Designing a minibinder against a Flavobacteriaceae PIN family toxin

The target is a putative toxin-antitoxin system toxin component, PIN family, from Flavobacteriaceae.

Target sequence: MKKEKIILDTNLWISFIISDKLKSLDIILKENNVKFLYSSHLLEEIDNVIRRPKFKKYFSESNWYLLIELFTTYGIQIDVVSNLAICRDSKDNFLLNLAIDGKADFLITGDNDLLVLEKIENTRIVTFSDYINNKPIK

Starting binder sequence: MKLEEFIKHFEYFKKKAAEEGVSATLNIELLDGKILELTATLEYNGNVASRTERVDIDSPDYGANLFNALVEFLQFYKKFKKEQ

Computed backbone of the complex, before any changes:
């Protein structure tokens, strides 16, 4: 059975961390039989945000361990070589190039600049709510 | 991720591996002042395996690459155990 390949954007990762929902994410990933794609760029963005002083209280030793376990269990690192400027001034082109090179099924984001694209190659661009409530999403 | 945090997390992993009978050791070497070479060595019942990750210390992605090296070492452990 093919595992579905998804991308969670930076803000969604942060949302799961600050809301203490990483265990809920584990359940969702297991129940939907999915893998998530990531790149060094995505990891660096997540790392940069969680080290800001206002977020430091949400980053306990247990959250680090749980994050590492999620990446170990469900993560697939993609060495992104595509460098297309699909959104002219969007800093989020790295997510689009990750989706292309990783052949993602879904790019899950709340960013309207990405959502208006609806699709890139075979990757559908959807909100988290749409992903969970309507699988597959058209 | 800072190298200090990487070492701390590897020490935690080492303790967990020991609870399953696996000896895990970490070797850290700085090559030519540029490349941090990280080698995890696993031993179980006389079976030995190693994995090396290399990280450019001047890379803007240095912290992310350290995190990924840790993930790679944990995945390496799971594969090593499964093959035993």
């Amino acid at each position: 059975m093919k595992k579905e390949k998804i991308i969670l954007d930076t803000n969604l990762w942060i949302s799961f961390i600050i809301s203490d929902k990483l265990k809920s994410l584990d359940i969702i990933l297991k129940e939907n039989n999915v893998k998530f794609l990531y790149s060094s760029h995505l990891l660096e963005e997540i790392d940069n945000v969680i080290r800001r002083p206002k977020f430091k209280k949400y980053f306990s030793e247990s959250n680090w361990y749980l994050l590492i376990e999620l990446f170990t269990t469900y993560g697939i690192q993609i060495d992104v070589v595509s460098n297309l400027a699909i959104c002219r001034d969007s800093k989020d082109n790295f997510l689009l190039n990750l989706a292309i090179d990783g052949k993602a099924d879904f790019l899950i984001t709340g960013d309207n600049d990405l959502l208006v694209l609806e699709k890139i190659e075979n990757t559908r661009i959807v909100t988290f709510s749409d992903y969970i409530n309507n699988k597959p999403i058209k | 991720m800072k190298l200090e945090e990487f070492i701390k997390h590897f020490e935690y992993f080492k303790k967990k591996a020991a609870e399953e009978g696996v000896s895990a050791t970490l070797n850290i070497e700085l090559l030519d002042g540029k490349i941090l070479e990280l080698t995890a060595t696993l031993e179980y019942n006389g079976n030995v395996a190693s994995r090396t990750e290399r990280v450019d210390i001047d890379s803007p992605d240095y912290g992310a690459n350290l995190f990924n090296a840790l993930v790679e070492f944990l995945q390496f452990y799971k594969k090593f155990k499964k093959e035993q």

All structures and effects on binding described here come from computed models of the complex, not from measurement.

The first trial, E5K/G63E, is predicted to weaken binding. The binder's Glu5, on helix 1, forms a salt bridge with target Arg51, while Gly63, on helix 2, lies near target Glu44. Both swaps could bring like charges together, but the variant has no reliable pose in which to check this. The starting design is kept.

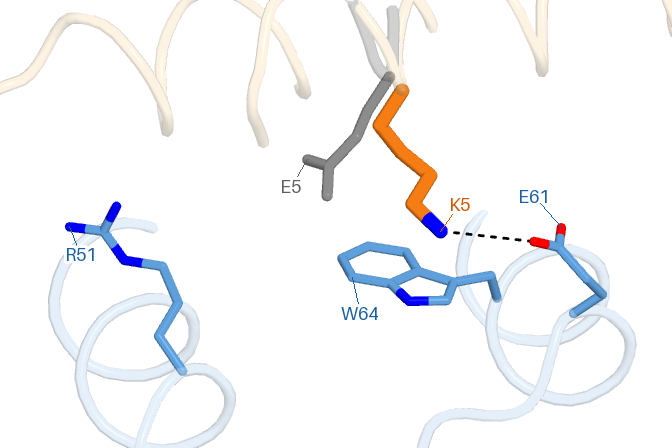
E5K near target Arg51, Glu61 and Trp64, with the old side chain gray, the new one orange and target residues blue. In every panel, a dashed line is a polar contact in that particular model; a bond that most other predictions lack is treated as absent in the text.

With F67V/K78N, predicted binding is also weaker. On helix 2, the binder's Phe67 rests against target Leu43, Trp64, Ile68 and Phe71, and its Lys78 pairs with target Glu69. Valine would fill less of that hydrophobic patch and asparagine has no charge, though the pose is too uncertain to separate these effects. Neither swap is retained.

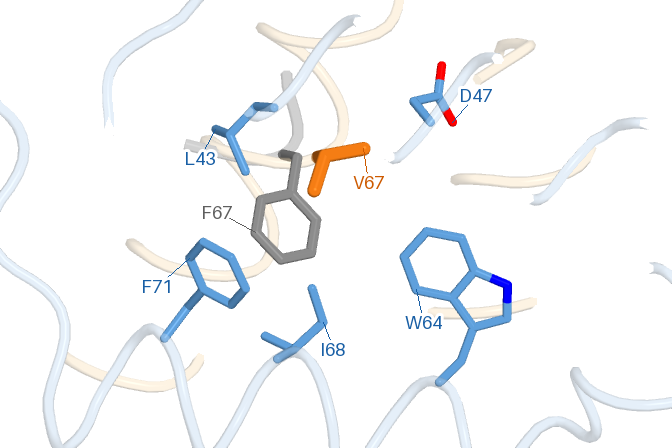
F67V with target Leu43, Trp64, Ile68 and Phe71.

D61Y/L74Q is predicted to strengthen binding greatly. The binder's loop residue Asp61 hydrogen bonds to target Ser40 but sits close to the like charge of Glu44. Tyrosine removes that charge and lies against Ser40, His41 and Glu44, while binder Asn65 takes up a hydrogen bond to Ser40. On helix 2, Gln74 meets target Ile68 and Thr72, which leucine only grazed. Relief of repulsion and broader packing may both contribute, and this becomes the best design so far.

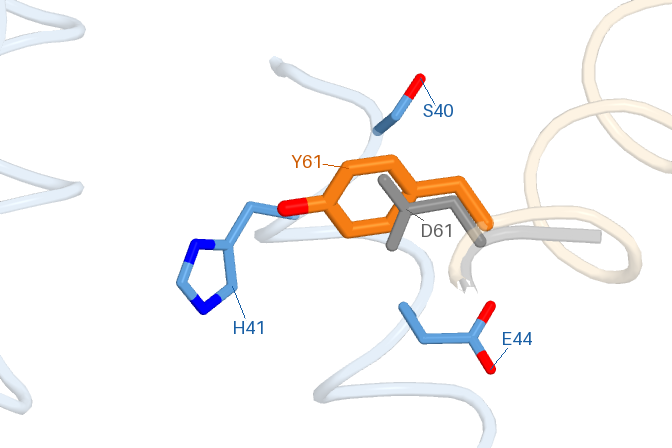
D61Y with target Ser40, His41 and Glu44.

A64K/F67I/V71A is predicted to destabilize the complex severely and is dropped. The binder's Ala64 fits against target Ser40, Leu43 and Glu44, where lysine may lack room. The other swaps shrink the two helix 2 side chains that meet target Phe71. No dependable pose emerges, so crowding and lost packing remain inferences.

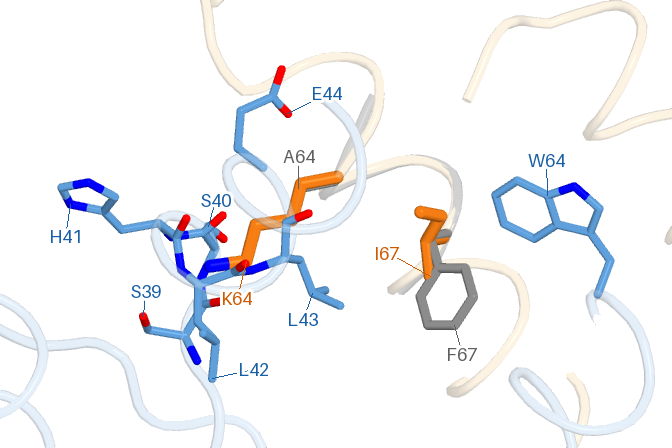
F67I and A64K, overlaid on the earlier design's pose, with target Ser40, Leu43, Glu44 and Trp64.

For Y12K/Y61D/A64L, predicted binding is sharply reduced. The binder gives up Tyr12, on helix 1, which lies against target Tyr65. It also regains an acid by target Glu44 and adds bulk at position 64. Any of these could be costly, and the model cannot place the variant confidently, so it is set aside.

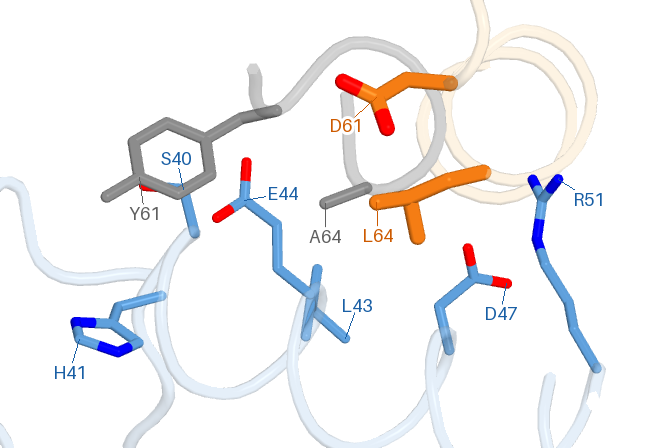
A64L and Y61D with target Ser40, His41, Leu43 and Glu44.

Y12W/Y61F/N68H is predicted to weaken binding. Binder Trp12 touches target Tyr65 and now Glu61, and Phe61 keeps the same neighbors as tyrosine. On helix 2, His68 retains asparagine's hydrogen bond to target Tyr38 but loses the one to Gln77. That loss may matter, although such similar contacts explain little. The best design so far stands.

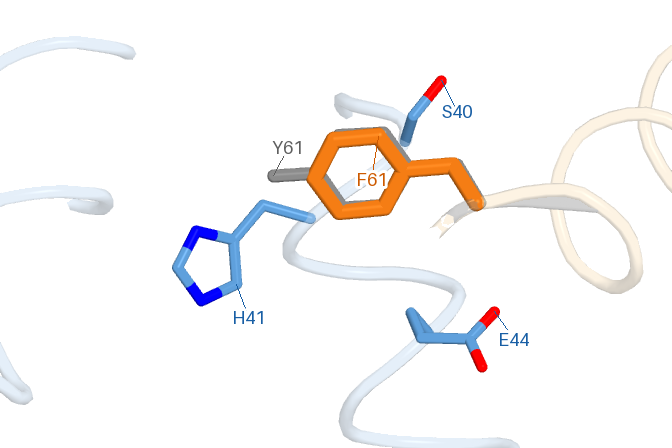
Y61F with target Ser40, His41 and Glu44.

Predicted binding is much weaker with Y61D/K78N. Binder Asp61 again puts negative charge near target Glu44 and no longer packs against His41. Asn78 scarcely reaches target Thr72 and lacks lysine's hydrogen bond to Thr73. The binder's Glu5 to Arg51 and Asn65 to Ser40 links also disappear. The result suggests that an acid suits position 61 poorly, though the second swap may share the cost. Both are discarded.

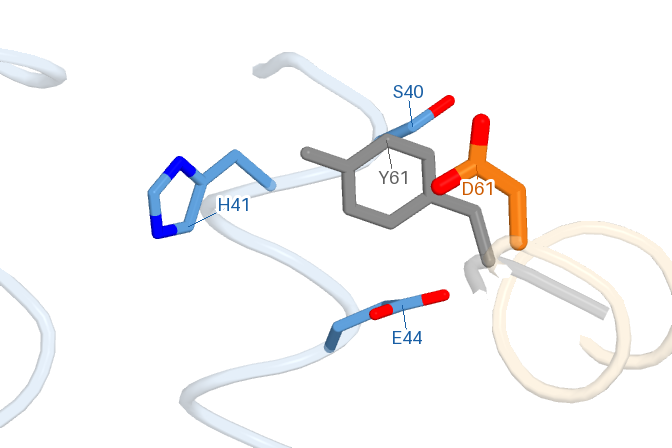
Y61D with target Ser40, His41 and Glu44.

Y12P/N65S/F67K is predicted to weaken binding drastically and goes no further. Proline can disrupt the binder's first helix, serine may be too short to reach target Ser40, and lysine would bring a charge into the hydrophobic patch around target Trp64 and Phe71. Without a trustworthy pose, none can be singled out.

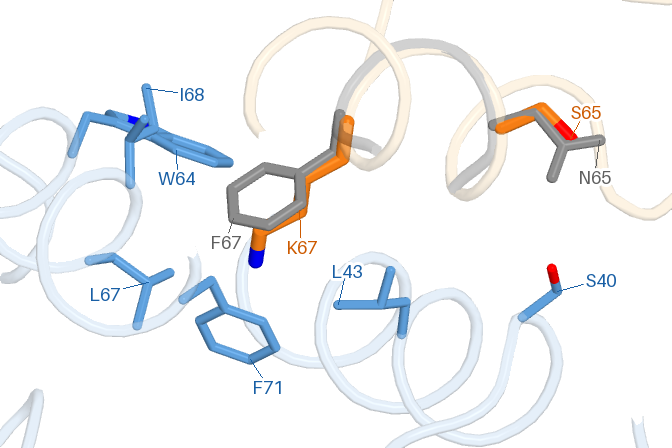
F67K and N65S, overlaid on the earlier design's pose, with target Ser40, Leu43, Trp64 and Phe71.

A64L/L70V/Q74L is predicted to destabilize the complex greatly. Binder positions 70 and 74 both lie near target Ile68, and the latter loses its polar amide. The pose is again uncertain, as with every enlargement of binder Ala64 so far, which suggests little space against target Ser40, Leu43 and Glu44. The swaps are not kept.

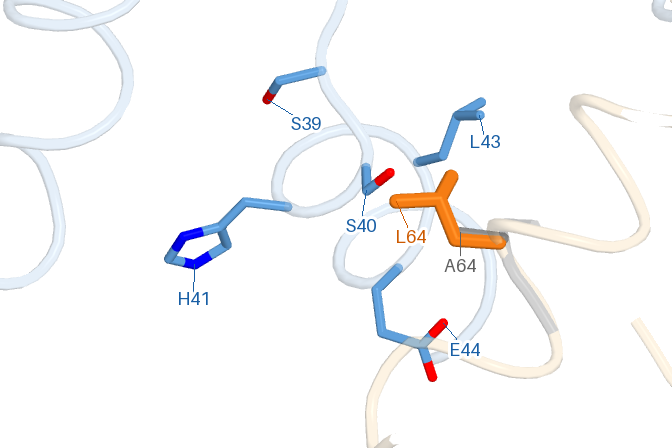
A64L, overlaid on the earlier design's pose, with target Ser40, Leu43 and Glu44.

With E5M/Y61F/F67M, predicted binding is reduced. Binder Met5 trades the salt bridge to target Arg51 for contact with Trp64, while Phe61 packs much as tyrosine does. Met67 touches target Asp47 and Trp64 but leaves Leu43, Leu67, Ile68 and Phe71. A flexible chain seems to cover this patch less well than a flat ring, although the swap is not tested alone. The variant is dropped.

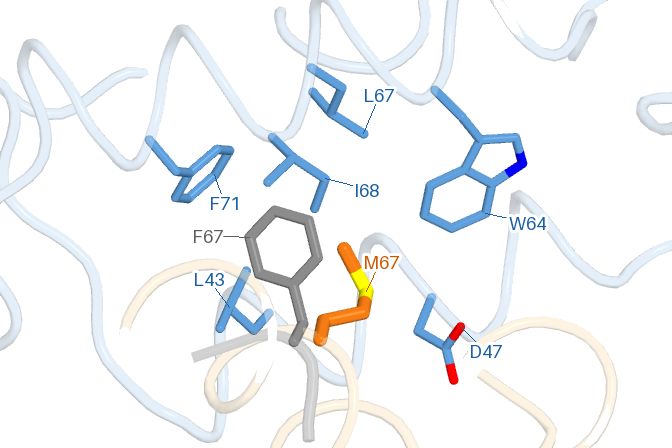
F67M with target Leu43, Asp47, Trp64, Leu67, Ile68 and Phe71.

Y12F/G63E/A64S leaves predicted binding far weaker. Binder Phe12 still meets target Tyr65. Glu63 gains a salt bridge to target Arg51 but also approaches the negative Asp47. Ser64 hydrogen bonds to the backbone of target Ser40, yet alanine's backbone bond to Glu44 is gone. The new polar contacts apparently fail to repay a disturbed fit at this end of helix 2, and nothing is carried forward.

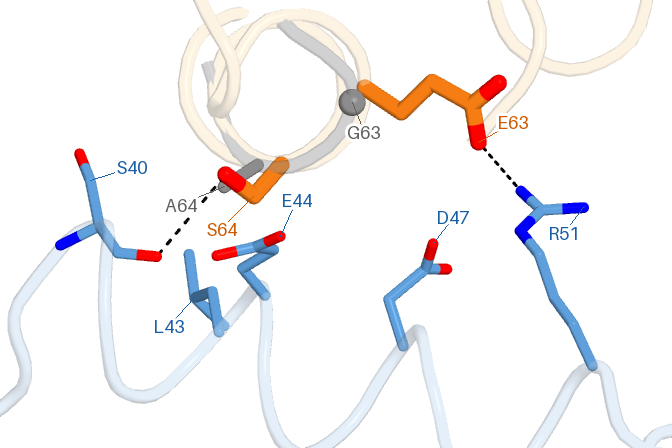
A64S and G63E with target Ser40, Leu43, Glu44, Asp47 and Arg51.

Y61L/F67Y is predicted to reduce binding steeply and is rejected. Leucine removes the binder's ring from beside target His41, and tyrosine adds a hydroxyl where Phe67 meets hydrophobic target side chains. Burying a hydroxyl without a partner is generally costly, but no reliable pose is available to confirm that explanation.

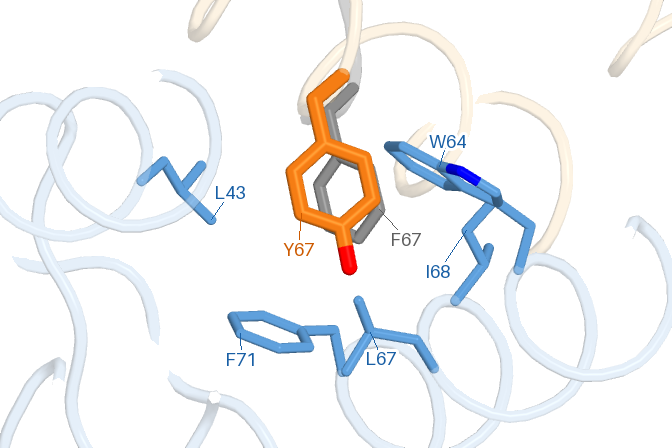
F67Y with target Leu43, Trp64, Leu67, Ile68 and Phe71.

K8R/A64G is predicted to stabilize the complex. On the binder's first helix, Arg8 preserves lysine's salt bridge to target Glu61, His9 gains a hydrogen bond to that residue, and Tyr12 adds contact with Glu61 and Ser62. Gly64 gives up side-chain packing but keeps the backbone hydrogen bond to target Glu44. Removing the methyl group may let the helices settle more comfortably, consistent with the results for larger residues here. The pair enters the best design so far.

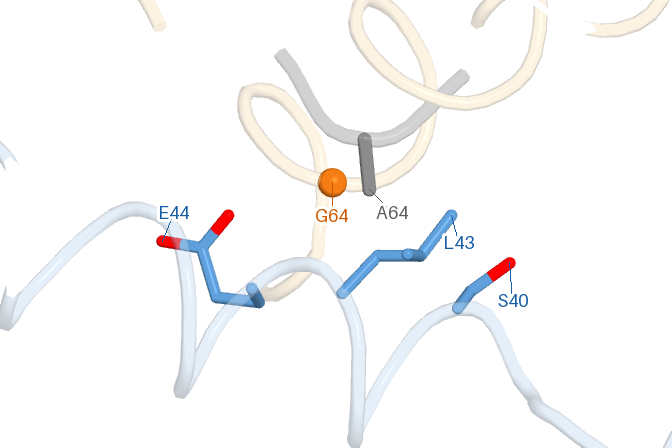
A64G with target Ser40, Leu43 and Glu44.

Predicted binding is essentially unchanged by N68Y/Q74V. Binder Tyr68 replaces a hydrogen bond to target Tyr38 with packing against Tyr38 and Gln77. Val74 still touches target Tyr65, Ile68 and Thr72 but cannot make the hydrogen bonds that glutamine now forms with Tyr65 and Glu69. Added packing may offset the lost polar contacts. Asn68 and Gln74 stay.

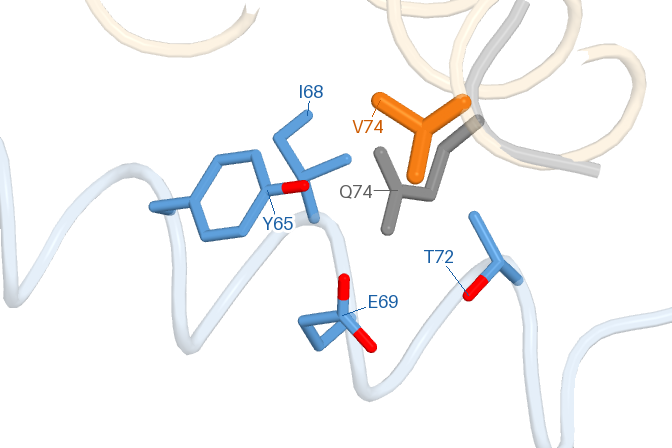
Q74V with target Tyr65, Ile68, Glu69 and Thr72.

E5D/Q75R is predicted to strengthen binding. By now binder position 5 only brushes target Arg51, with either acid. The visible change is on helix 2, where Arg75 keeps glutamine's contact with target Thr72 and adds hydrogen bonds to the backbone of Phe71, Thr72 and Gly75. Arginine's reach and multiple donors suit exposed carbonyls at a helix end, a plausible source of the gain. Both swaps are carried forward.

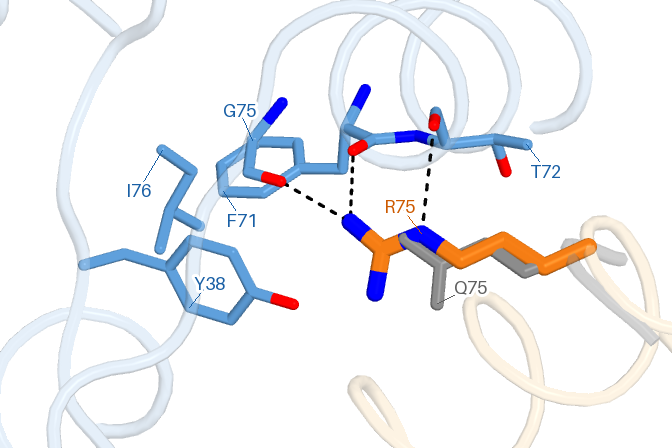
Q75R with target Tyr38, Phe71, Thr72 and Gly75.

With Y12F/F13M/Y77K, predicted binding is improved. Binder Phe12 retains contact with target Glu61, Ser62 and Tyr65, so the hydroxyl appears dispensable. Its neighbor Met13 settles against Tyr65, which phenylalanine hardly reached. Position 77, on helix 2, has no consistent target contact before or after, so any role for it is unexplained. All three join the best design so far.

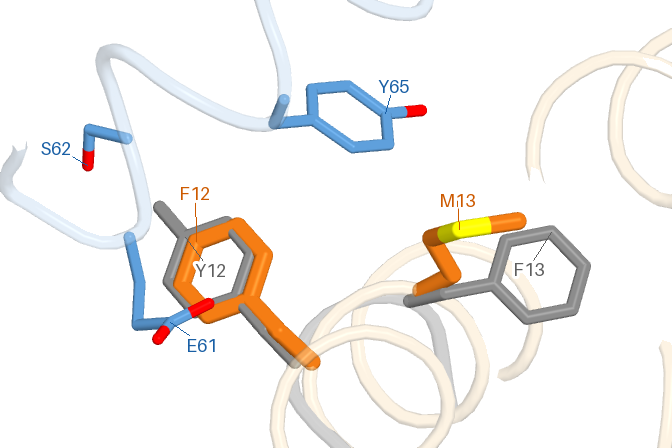
Y12F and F13M with target Glu61, Ser62 and Tyr65.

K16Y/L70V is predicted to weaken binding. Binder Tyr16 still touches target Tyr65, and Val70 still touches target Ile68. The losses lie elsewhere, as binder Arg8 and His9 both let go of target Glu61. Helix 1 may have shifted, though the local contacts do not show why. Lys16 and Leu70 remain.

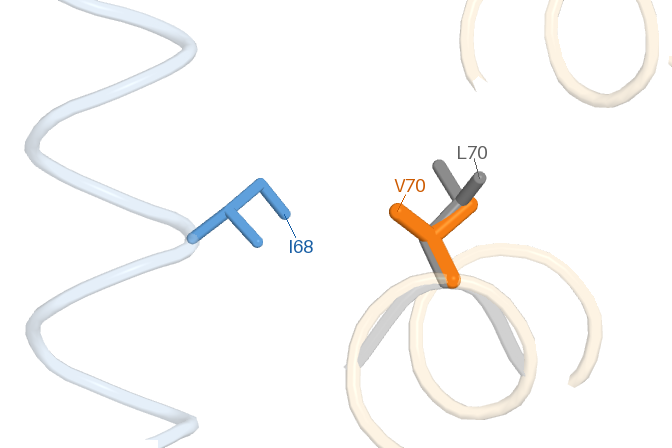
L70V with target Ile68.

Y61H/K78E leaves predicted binding about the same. Binder His61 packs against target Ser40 and His41 but loses tyrosine's contact with Glu44 and its hydrogen bond to His41. Glu78 forfeits the salt bridge to target Glu69, while binder Asp5 gains one to Arg51. That gain may partly compensate, and neither Tyr61 nor Lys78 appears indispensable. The swaps are not adopted.

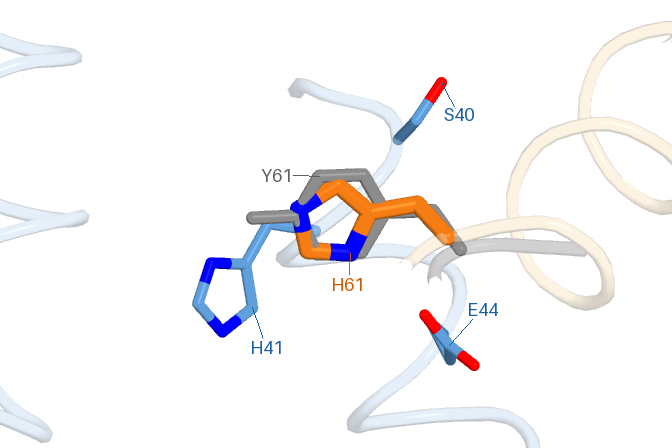
Y61H with target Ser40, His41 and Glu44.

The best design overall carries E5D/K8R/Y12F/F13M/D61Y/A64G/L74Q/Q75R/Y77K. Its modelled interface is confident, and its predicted binding is much stronger than that of the starting design.

Final binder sequence: MKLEDFIRHFEFMKKKAAEEGVSATLNIELLDGKILELTATLEYNGNVASRTERVDIDSPYYGGNLFNALVEFQRFKKKFKKEQ

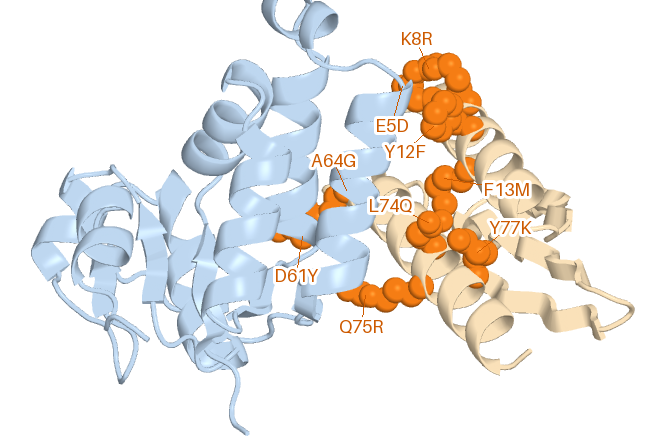
The final complex, with the target pale blue, the binder pale orange and side chains that differ from the start as orange spheres.

The predictions favor a binder with a hydrophobic center and well-matched polar edges, although every swap was judged in combination with others. At the center, they favor phenylalanine at binder position 67 against target Leu43, Trp64, Leu67, Ile68 and Phe71, flanked by Leu70 and Val71. Every variant with an aliphatic, charged or hydroxyl-bearing replacement at 67 fares worse. Beside target Glu44, they favor glycine at binder positions 63 and 64, Asn65 bonding to target Ser40, and a ring at 61, with tyrosine retained and histidine tolerated. Acids at 61 or 63 and anything larger than alanine at 64 are best avoided.

Farther along helix 2, the predictions favor arginine at 75 to reach the target's backbone around Thr72. Binder Asn68, Gln74 and Lys78 supply polar contacts to target Tyr38, Tyr65 and Glu69, but appear more replaceable. On helix 1, the favored arrangement is a basic residue at 8 and histidine at 9 holding target Glu61, with Phe12, Met13 and Lys16 gathered around target Tyr65.